Changing a 67-residue minibinder against (+)-neomenthol dehydrogenase, one variant at a time

The target is (+)-neomenthol dehydrogenase from Mesangiospermae, possibly one domain of it: MNNEQSWKLQVNNAAITGIIVDSDFVRLTEIDLKAAKLKWVHHLMTQTYSLGEECLEINYYGVKRMIEALIPLLDFSDSPRIVNVSSSSGKLKFLPNEWAKGVFLDDESLTEERIEAVLNKFMKDFKEGELEANCWPSSLSAYTLAKASLNAYTKILAKRHKQFIVNSVCPGYVKTDMNCNTGNLTVEEGGENIVRLALLPEDGPSGLFFFQKEVSPL
The starting minibinder: SGHNGYLVVPFPQPNKRDEPRPVTVIIALSQLSPGETLAELIAFMLIILRVLRRELRRQREEYRRRQ

This is the structural model for those sequences.
């Protein structure tokens, strides 16, 4: 009499049709890879308040909202997984602000509200030109904060949803034209590091950050 | 003009004697590196999907061989 609870859910490639970025509709046939190189150089040379806001939105707030909207789909699954693509640039060794580091490391008191308090303080200090004075990262500051926050959020999700397997991963330094092929992984190898977490067994680890194949400290 | 994305993959996963169970995976994607474009995000999402499909085939083949 429990057959309905054990039925499998099949969706005809809804994930591919769900490749619609958070705020925009884009025609795939108009992709221009040359423009990607120009944006990378500009991003390395520029760190403004507006780019910082956008970075937090792309890499933390937008991801969080999307996951929360999709959680009801996971309630239909026997063994749901969430894999958050993060970065080793979000490791806490790159975050010299000791208060913020303490918030992210204190598993007993960690909440979304405390994460967002860190991000609000960072943006206030950014607006006031006080990033260095308050020991925020000297370069890629918003990116580091967003990815560190995503790693902390991953821990919160794992505790809140013990029936899920929820992890974050830095797939590695993937060779791209944008980094002048300085990465040591192909795009396929980077994808493999992500998919490995997506397909963990039911008793697999949860609430952890991975670097490539291995668990990494925050 | 920044972008993020996601893959939602509802797939049956073989478990115990050919009883596939629904498994939903959310792969939440944001920038792999600062300055990643929409084109690069989409290309990487397609690669991830290809790798996922390949690995699911491999796991199903291994399961059949153990029968």
């Amino acid at each position: 009499m429990n057959n309905e609870q054990s039925w499998k859910l099949q969706v005809n490639n809804a994930a591919i049709t769900g490749i619609i970025v958070d705020s925009d509709f884009v025609r795939l046939t108009e992709i221009d890879l040359k423009a990607a190189k120009l944006k990378w150089v500009h991003h390395l040379m520029t760190q403004t308040y507006s780019l910082g806001e956008e970075c937090l939105e792309i890499n933390y707030y937008g991801v969080k909202r999307m996951i929360e909207a999709l959680i009801p789909l996971l309630d239909f699954s026997d063994s749901p997984r969430i894999v958050n693509v993060s970065s080793s640039s979000g490791k806490l060794k790159f975050l010299p602000n000791e208060w913020a580091k303490g918030v992210f490391l204190d598993d007993e008191s960690l909440t979304e509200e405390r994460i967002e308090a860190v991000l609000n303080k960072f943006m206030k200090d950014f607006k006031e030109g006080e990033l260095e004075a308050n020991c925020w990262p000297s370069s890629l500051s918003a990116y580091t904060l967003a990815k560190a926050s995503l790693n902390a959020y991953t821990k919160i999700l794992a505790k809140r949803h013990k029936q899920f397997i929820v992890n974050s991963v830095c797939p590695g330094y993937v060779k791209t034209d944008m980094n002048c092929n300085t990465g040591n992984l192909t795009v396929e190898e980077g994808g493999e590091n992500i998919v490995r977490l997506a397909l963990l067994p039911e008793d697999g680890p949860s609430g952890l950050f991975f670097f490539q194949k291995e668990v990494s400290p925050l | 003009s920044g972008h993020n994305g996601y893959l939602v993959v509802p797939f049956p996963q073989p478990n115990k004697r050919d009883e596939p169970r629904p498994v939903t995976v959310i792969i939440a994607l944001s920038q792999l590196s600062p300055g990643e474009t929409l084109a690069e995000l989409i290309a990487f999402m397609l690669i991830i999907l290809r790798v996922l499909r390949r690995e699911l085939r491999r796991q199903r083949e291994e399961y059949r061989r153990r029968q």

Every structure and every effect described here comes out of computation; nobody has measured binding for any of these designs.

The first variant joins two replacements, Glu36Asp/Ala39Leu. Glu36 sits in the binder loop before the long helix and only brushes the target's Met178. Ala39, at the start of that helix, has no steady contact with the target. By the model, the pair leaves computed binding about where it was, so the starting design remains the incumbent. Neither Asp36 nor Leu39 finds a steady partner on the target. That probably explains the flat result: one acid replaces another, and the added leucine bulk meets nothing.

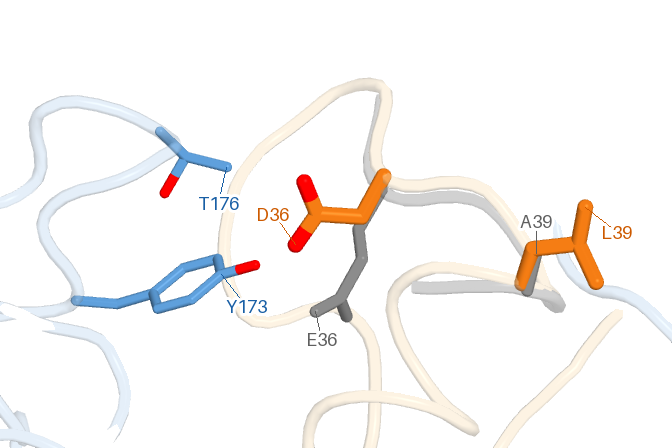
Close-up of Glu36Asp/Ala39Leu, with the old binder laid onto the new pose: old side chains gray, new ones orange, and the target's Tyr173 and Thr176 blue. Here and below, any dashes link polar atoms that lie close in one sampled model; the description keeps to bonds found in a majority of the models.

Next comes Ser33Tyr/Gln59Glu. Ser33 is in the same binder loop and lightly touches the target's Tyr143. Gln59, far along the helix, lightly touches the target's Leu199. This variant is more likely to bind, by the model, and both replacements are carried forward in the new incumbent. Tyr33 now grazes the target's Tyr143 and Val174, while Glu59 keeps the same faint contact with Leu199. A large aromatic side chain can cover more of this surface than serine can, which may be part of the gain, but the two replacements arrive together and the split between them is unknown.

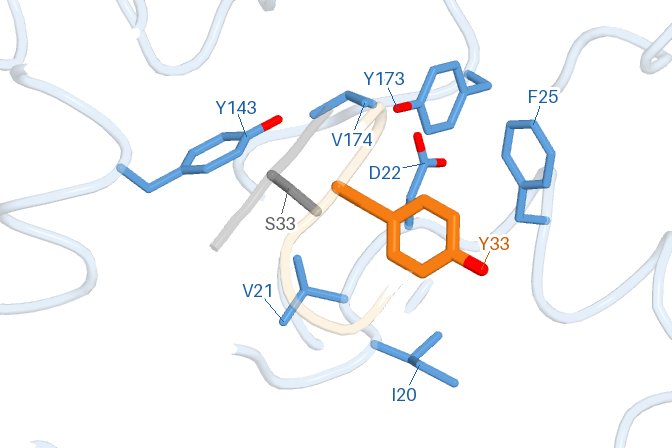
Close-up of Ser33Tyr, with the target's Ile20, Val21, Asp22, Phe25, Tyr143, Tyr173 and Val174 drawn.

The following variant is Ile48Thr. Ile48 lies mid-helix on the binder and packs against the target's Ile194. Here computed binding goes down sharply, and the incumbent stays. Thr48 makes only glancing contact with the target's Gly191, Ile194 and Val195. Threonine is smaller and more polar than isoleucine, so the likely cost is lost greasy contact with a greasy patch.

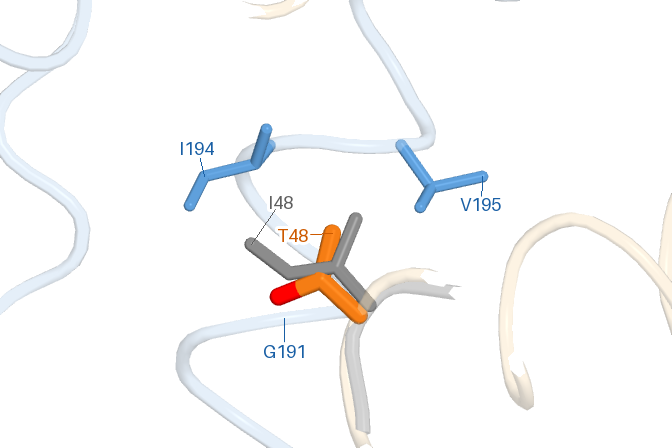
Close-up of Ile48Thr, with the target's Gly191, Ile194 and Val195 drawn.

Gln31Glu moves to the binder loop that follows its second strand. Gln31 packs on the target's Ile58 and Asn59, and its side chain hydrogen-bonds to Asn59. Its backbone also hydrogen-bonds to the target's Asn59, Tyr143 and Lys147. The result is a predicted gain, and Glu31 joins the incumbent. The new side chain keeps its hydrogen bond to Asn59 and the backbone keeps all of its own, though the packing on Ile58 goes. Glutamate brings a negative charge into a neighborhood that holds the positively charged Lys147, which plausibly helps, even though no direct salt bridge appears between them.

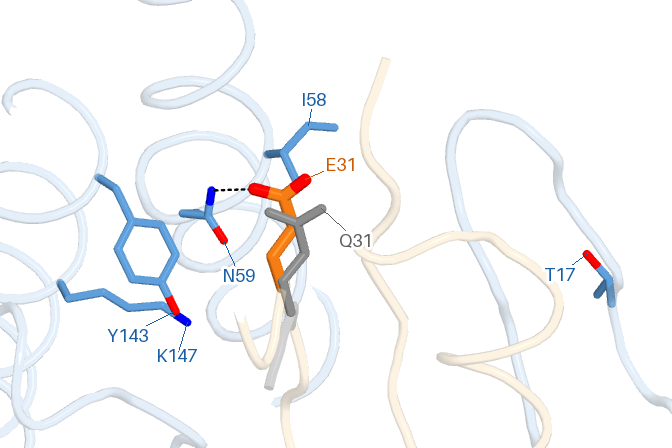
Close-up of Gln31Glu, with the target's Thr17, Ile58, Asn59, Tyr143 and Lys147 drawn.

With Glu31 in place, Ile48Thr is tried again. Ile48 still packs on the target's Ile194, as it did before. The variant is again expected to be a much weaker binder, and the incumbent is unchanged. Thr48 settles into the same faint contacts with the target's Gly191, Ile194 and Val195. The earlier inference holds in this background too: the spot seems to want hydrophobic bulk.

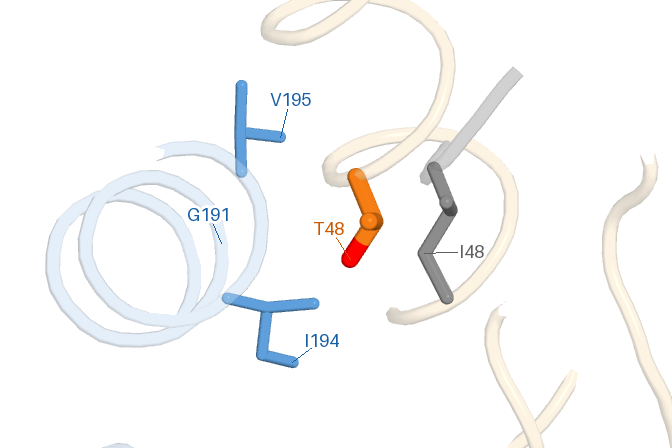
Close-up of Ile48Thr in the newer background, with the target's Gly191, Ile194 and Val195 drawn.

Gly5Tyr alters the start of the binder's first strand. Gly5 has no side chain, yet it lies close enough to touch the target's Gln10, Val11, Asn12 and Met66 lightly. The model predicts a large loss, and Gly5 is kept. Tyr5 makes no steady contact with the target. Next door, the binder's Asn4 loses its backbone pairing with the target's Asn12 and its packing on Met66. Probably there is simply no room here for a big side chain.

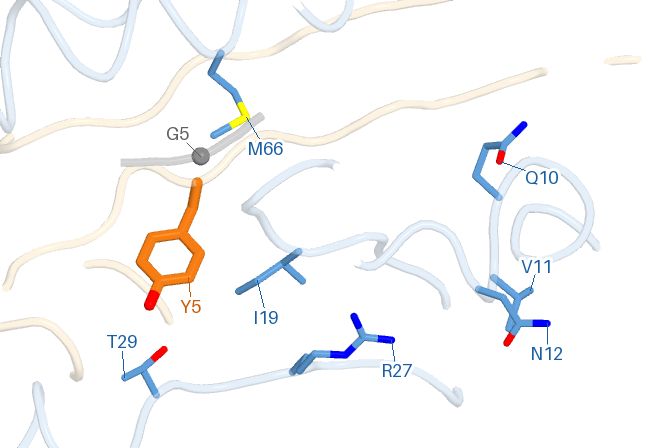
Close-up of Gly5Tyr, with the target's Gln10, Val11, Asn12, Ile19, Arg27, Thr29 and Met66 drawn.

Pro22Ala is a change in the loop leading into the binder's second strand. Pro22 works through its backbone, which hydrogen-bonds to the target's Ser77 and pairs with the backbone of Asp78. This one is less likely to bind, by the model, so the proline stays. Ala22 keeps both of those backbone interactions, so the contacts do not account for the loss. One possibility is that proline's rigidity helps hold the loop in shape before binding.

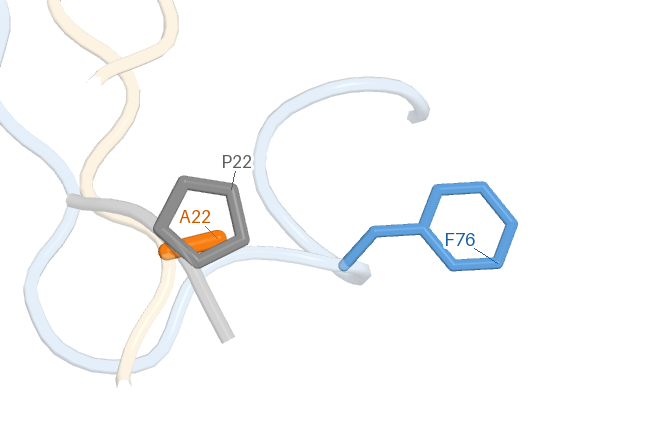
Close-up of Pro22Ala, with the target's Phe76 drawn.

Ile47Leu is a swap between two hydrophobic residues of equal size. Ile47 is on the binder's helix and packs on the target's Val187. The outcome is a predicted loss, and the incumbent holds. Leu47 still packs on Val187 and adds Glu188, so the local contacts give no reason for the drop. Leucine does branch at a different point from isoleucine, and the fit may depend on that shape.

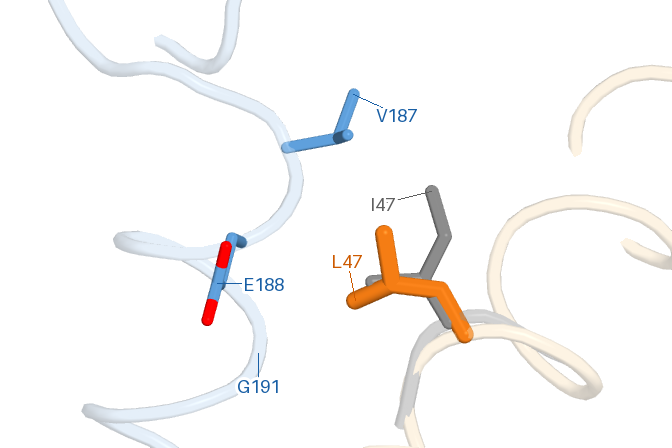
Close-up of Ile47Leu, with the target's Val187, Glu188 and Gly191 drawn.

His3Met/Tyr6Thr changes two residues near the binder's first strand. His3 lightly touches the target's Asn12, Ala14 and Ile58. Tyr6 does much more: its side chain hydrogen-bonds to the target's Lys8 and Gln10 and packs on Lys8, Gln10, Met66 and Leu70, while its backbone pairs with Gln10. Computed binding goes down a long way, and neither replacement is kept. Met3 merely grazes the target's Asn13, Thr6 merely grazes Met66, and the whole pose shifts. Threonine is too small to replace tyrosine's broad contact, which is a likely part of the trouble, though His3Met is not tested separately.

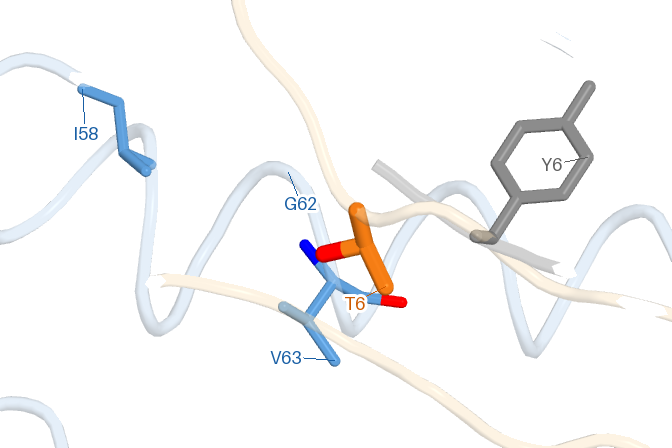
Close-up of Tyr6Thr, with the old binder laid onto the new pose and the target's Ile58, Gly62 and Val63 drawn.

Glu19His/Pro34Tyr affects two separate loops. Glu19 packs on the target's Asp78, despite the two like charges sitting close together. Pro34 packs on the target's Leu44, Leu140 and Tyr143. The pair is expected to be a far weaker binder, and the incumbent remains. His19 has no steady contact with the target, whereas Tyr34 packs on Ile19, Leu140 and Tyr143, and the pose shifts. Tyrosine is much larger than proline and may force the loop to move, but the two replacements cannot be told apart.

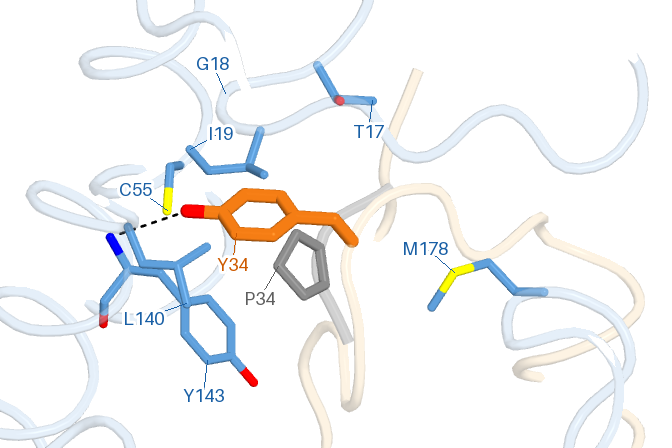
Close-up of Pro34Tyr, with the target's Thr17, Gly18, Ile19, Cys55, Leu140, Tyr143 and Met178 drawn.

Asn4Leu tests a polar residue at the binder's first loop. The Asn4 side chain hydrogen-bonds to the target's Asn12 and to the backbone of Ile58, its backbone pairs with that of Asn12, and it packs on Met66. By the model, this variant suffers a large loss, and asparagine stays. Leu4 packs on the target's Gly62, Val63 and Met66, but every one of the hydrogen bonds is gone. A leucine side chain cannot form them, and the added greasy contact apparently does not make up for it.

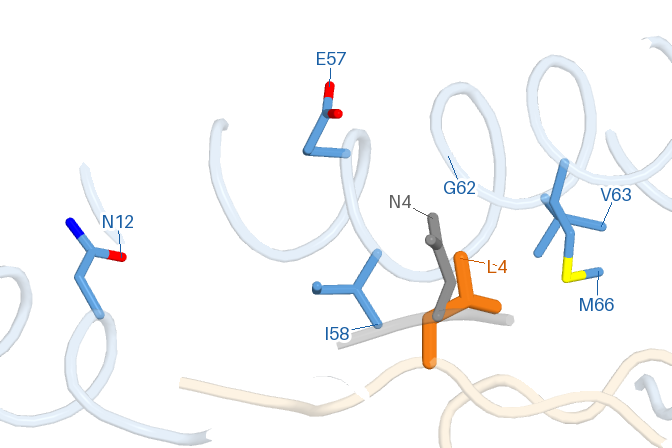
Close-up of Asn4Leu, with the target's Asn12, Glu57, Ile58, Gly62, Val63 and Met66 drawn.

Gln13Glu sits in the long loop between the binder's first two strands, where Gln13 lightly touches the target's Arg81. A predicted loss follows, and the glutamine is retained. Glu13 has no steady contact with the target, even though an acid might be expected to favor an arginine. Elsewhere, the binder's Lys16 loses its salt bridge with the target's Glu202. The new acid could be competing for that lysine, but the contacts do not settle it.

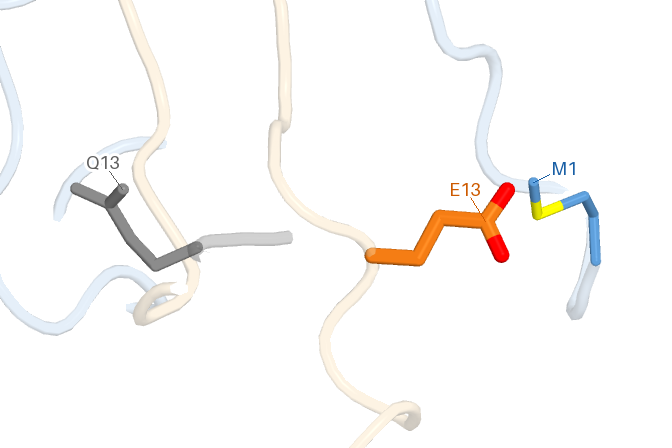
Close-up of Gln13Glu, with the old binder laid onto the new pose and the target's Met1 drawn.

Thr24Ala/Arg50Lys touches the second strand and the helix. Thr24 packs on the target's Leu74, and its backbone hydrogen-bonds to Ser77 and pairs with Arg81. Arg50 forms a salt bridge with the target's Glu188. The prediction is a steep fall in binding, and the incumbent stands. Ala24 keeps Leu74 and Arg81 but loses Ser77. Lys50 makes no steady contact, and the pose shifts. Lysine has the same charge as arginine but a different shape, so charge alone may not be enough at position 50; how much each replacement costs remains open.

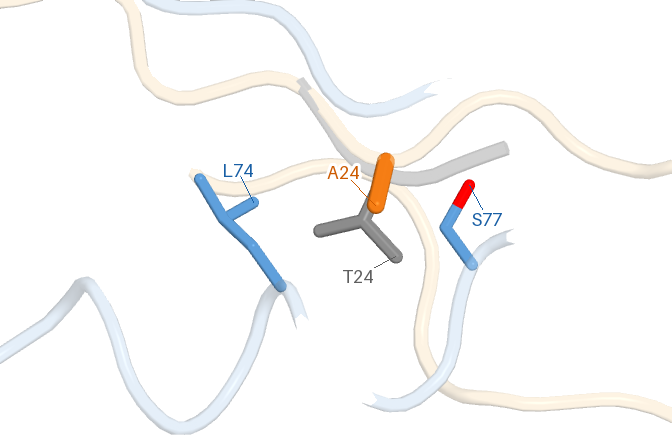
Close-up of Thr24Ala, with the target's Leu74 and Ser77 drawn.

Tyr33Lys/Leu41Lys puts two positive charges on the binder. In the incumbent, Tyr33 packs on the target's Met178, and Leu41, on the helix, lightly touches Val11. This variant is much less likely to bind, by the model, and is set aside. Lys33 only grazes the target's Tyr143, Lys41 touches nothing steadily, and the pose shifts. Charged side chains are a poor match for hydrophobic neighbors such as Met178 and Val11, though the pair does not show which lysine does more harm.

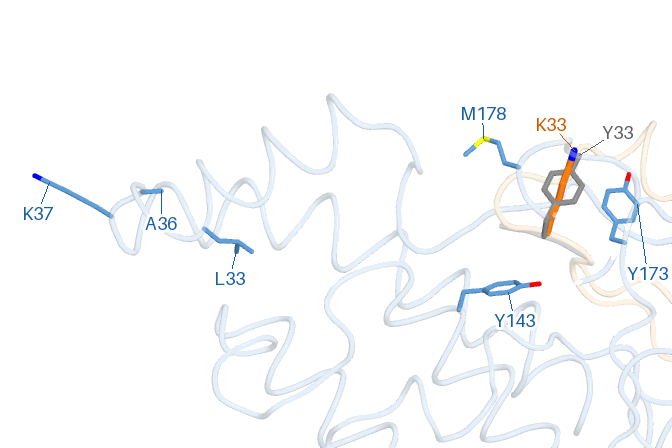
Close-up of Tyr33Lys, with the target's Leu33, Ala36, Lys37, Tyr143, Tyr173 and Met178 drawn.

Val25Ile/Gly35Tyr combines a small change with a big one. Val25, on the second strand, packs on the target's Arg81 and Ala198. Gly35, in the loop before the helix, has no steady contact. Together they bring computed binding down heavily, and the incumbent is unaltered. Ile25 packs on the same two target residues as before. Tyr35 gains the target's Trp40, His43 and Leu51, yet the pose shifts and the binder's Tyr6 loses its contacts with the target's Lys8. The bulk at position 35 is the likelier culprit, but that is only a suspicion.

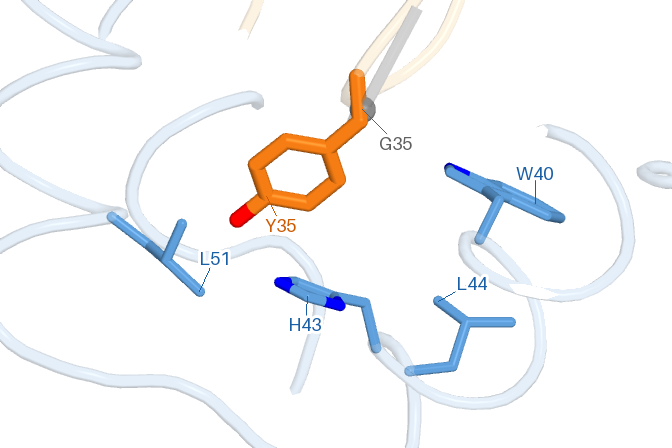
Close-up of Gly35Tyr, with the target's Trp40, His43, Leu44 and Leu51 drawn.

Arg21Thr/Glu59Leu returns to position 59 and adds a loop residue. The Arg21 side chain hydrogen-bonds to the backbone of the target's Asp75 and Phe76 and packs on Phe76. Glu59 lightly touches Leu199. The model expects a far weaker binder, and both original residues stay. Thr21 reaches nothing on the target, and Leu59 has the same light touch on Leu199. Threonine is much shorter than arginine, which fits the lost contacts at position 21, but Glu59Leu may contribute as well.

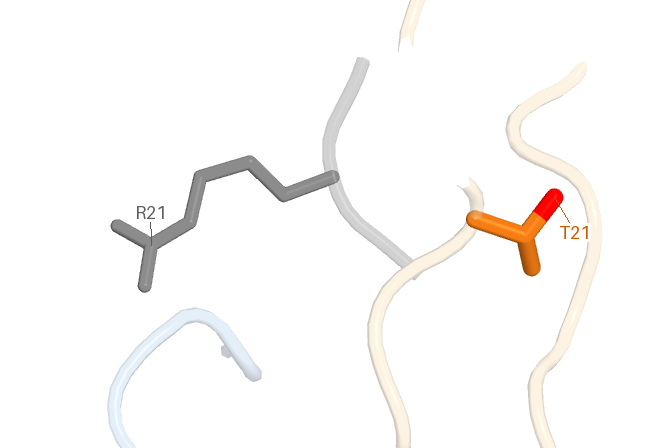
Close-up of Arg21Thr, with the old binder laid onto the new pose and no target residue close enough to be drawn.

Tyr33Trp trades one aromatic for another at the loop position where Tyr33 packs on the target's Met178. Computed binding goes down, and tyrosine is kept. Trp33 touches the target's Tyr143, Thr176 and Met178, but only lightly. Being aromatic is evidently not sufficient here; the larger ring system may fit less well.

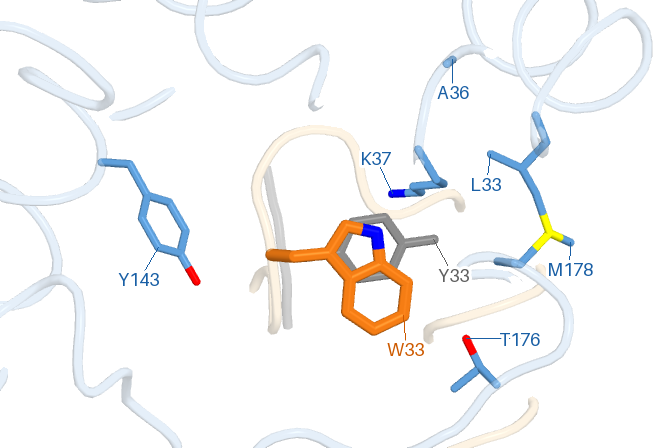
Close-up of Tyr33Trp, with the target's Leu33, Ala36, Lys37, Tyr143, Thr176 and Met178 drawn.

Arg53Met changes a helix residue that packs on the target's Trp7. The variant shows a predicted loss, and the arginine remains. Met53 still packs on Trp7, so contact alone does not explain the drop. What disappears is a positive charge beside an aromatic ring, often a favorable pairing, and that may be the cost.

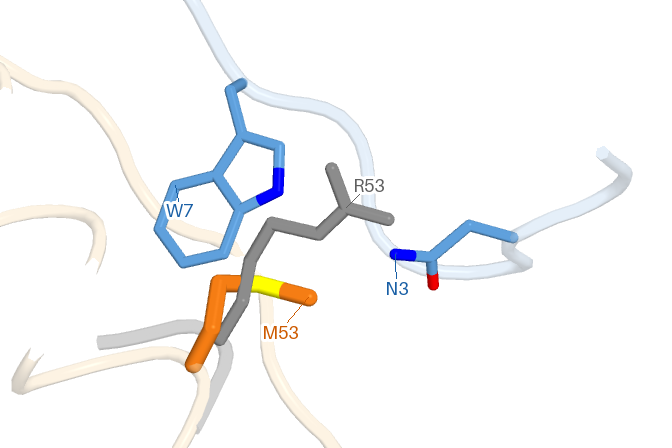
Close-up of Arg53Met, with the target's Asn3 and Trp7 drawn.

The overall best is therefore the design carrying Gln31Glu, Ser33Tyr and Gln59Glu, which the model expects to be a far stronger binder than the starting one: SGHNGYLVVPFPQPNKRDEPRPVTVIIALSELYPGETLAELIAFMLIILRVLRRELRREREEYRRRQ

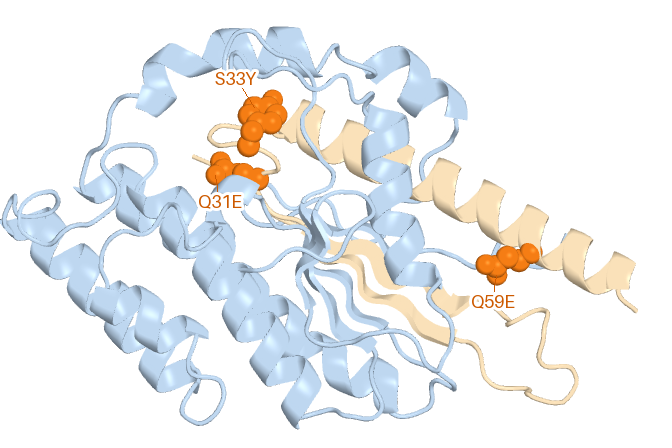
The whole final complex, with the target pale blue, the binder pale orange, and the side chains that differ from the start shown as orange spheres.

What does this target want from a binder? The predictions favor a helix that lays hydrophobic side chains along the target's Val187, Ile194, Val195 and Leu199. Position 48 needs greasy bulk, since threonine fails there in two backgrounds, and position 47 prefers isoleucine even to leucine. At the rim of that helix, arginine is favored at position 53 beside Trp7, and probably at position 50 facing Glu188.

The loops and strands ask for more specific chemistry. Position 4 calls for asparagine, which can hydrogen-bond to Asn12 and Ile58, and position 5 for glycine. Position 31 does better with glutamate than glutamine, near Asn59 and Lys147. Tyrosine is the best residue tried at position 33: tryptophan alone is worse, while the comparisons with serine and lysine each come with a second replacement. Proline at position 22 and glutamine at position 13 are also worth keeping, though the contacts say little about why.

Some lessons stay tentative because the replacements came in pairs: keep tyrosine at position 6, arginine at 21, threonine at 24, proline at 34 and glycine at 35. The things to avoid are polar or shortened side chains against the hydrophobic patch, large side chains where glycine sits close to the target, and trading a hydrogen-bonding side chain for a greasy one. New contacts are no guarantee either: Leu4, Leu47 and Tyr35 all gain some, and every variant containing them is predicted to bind less well.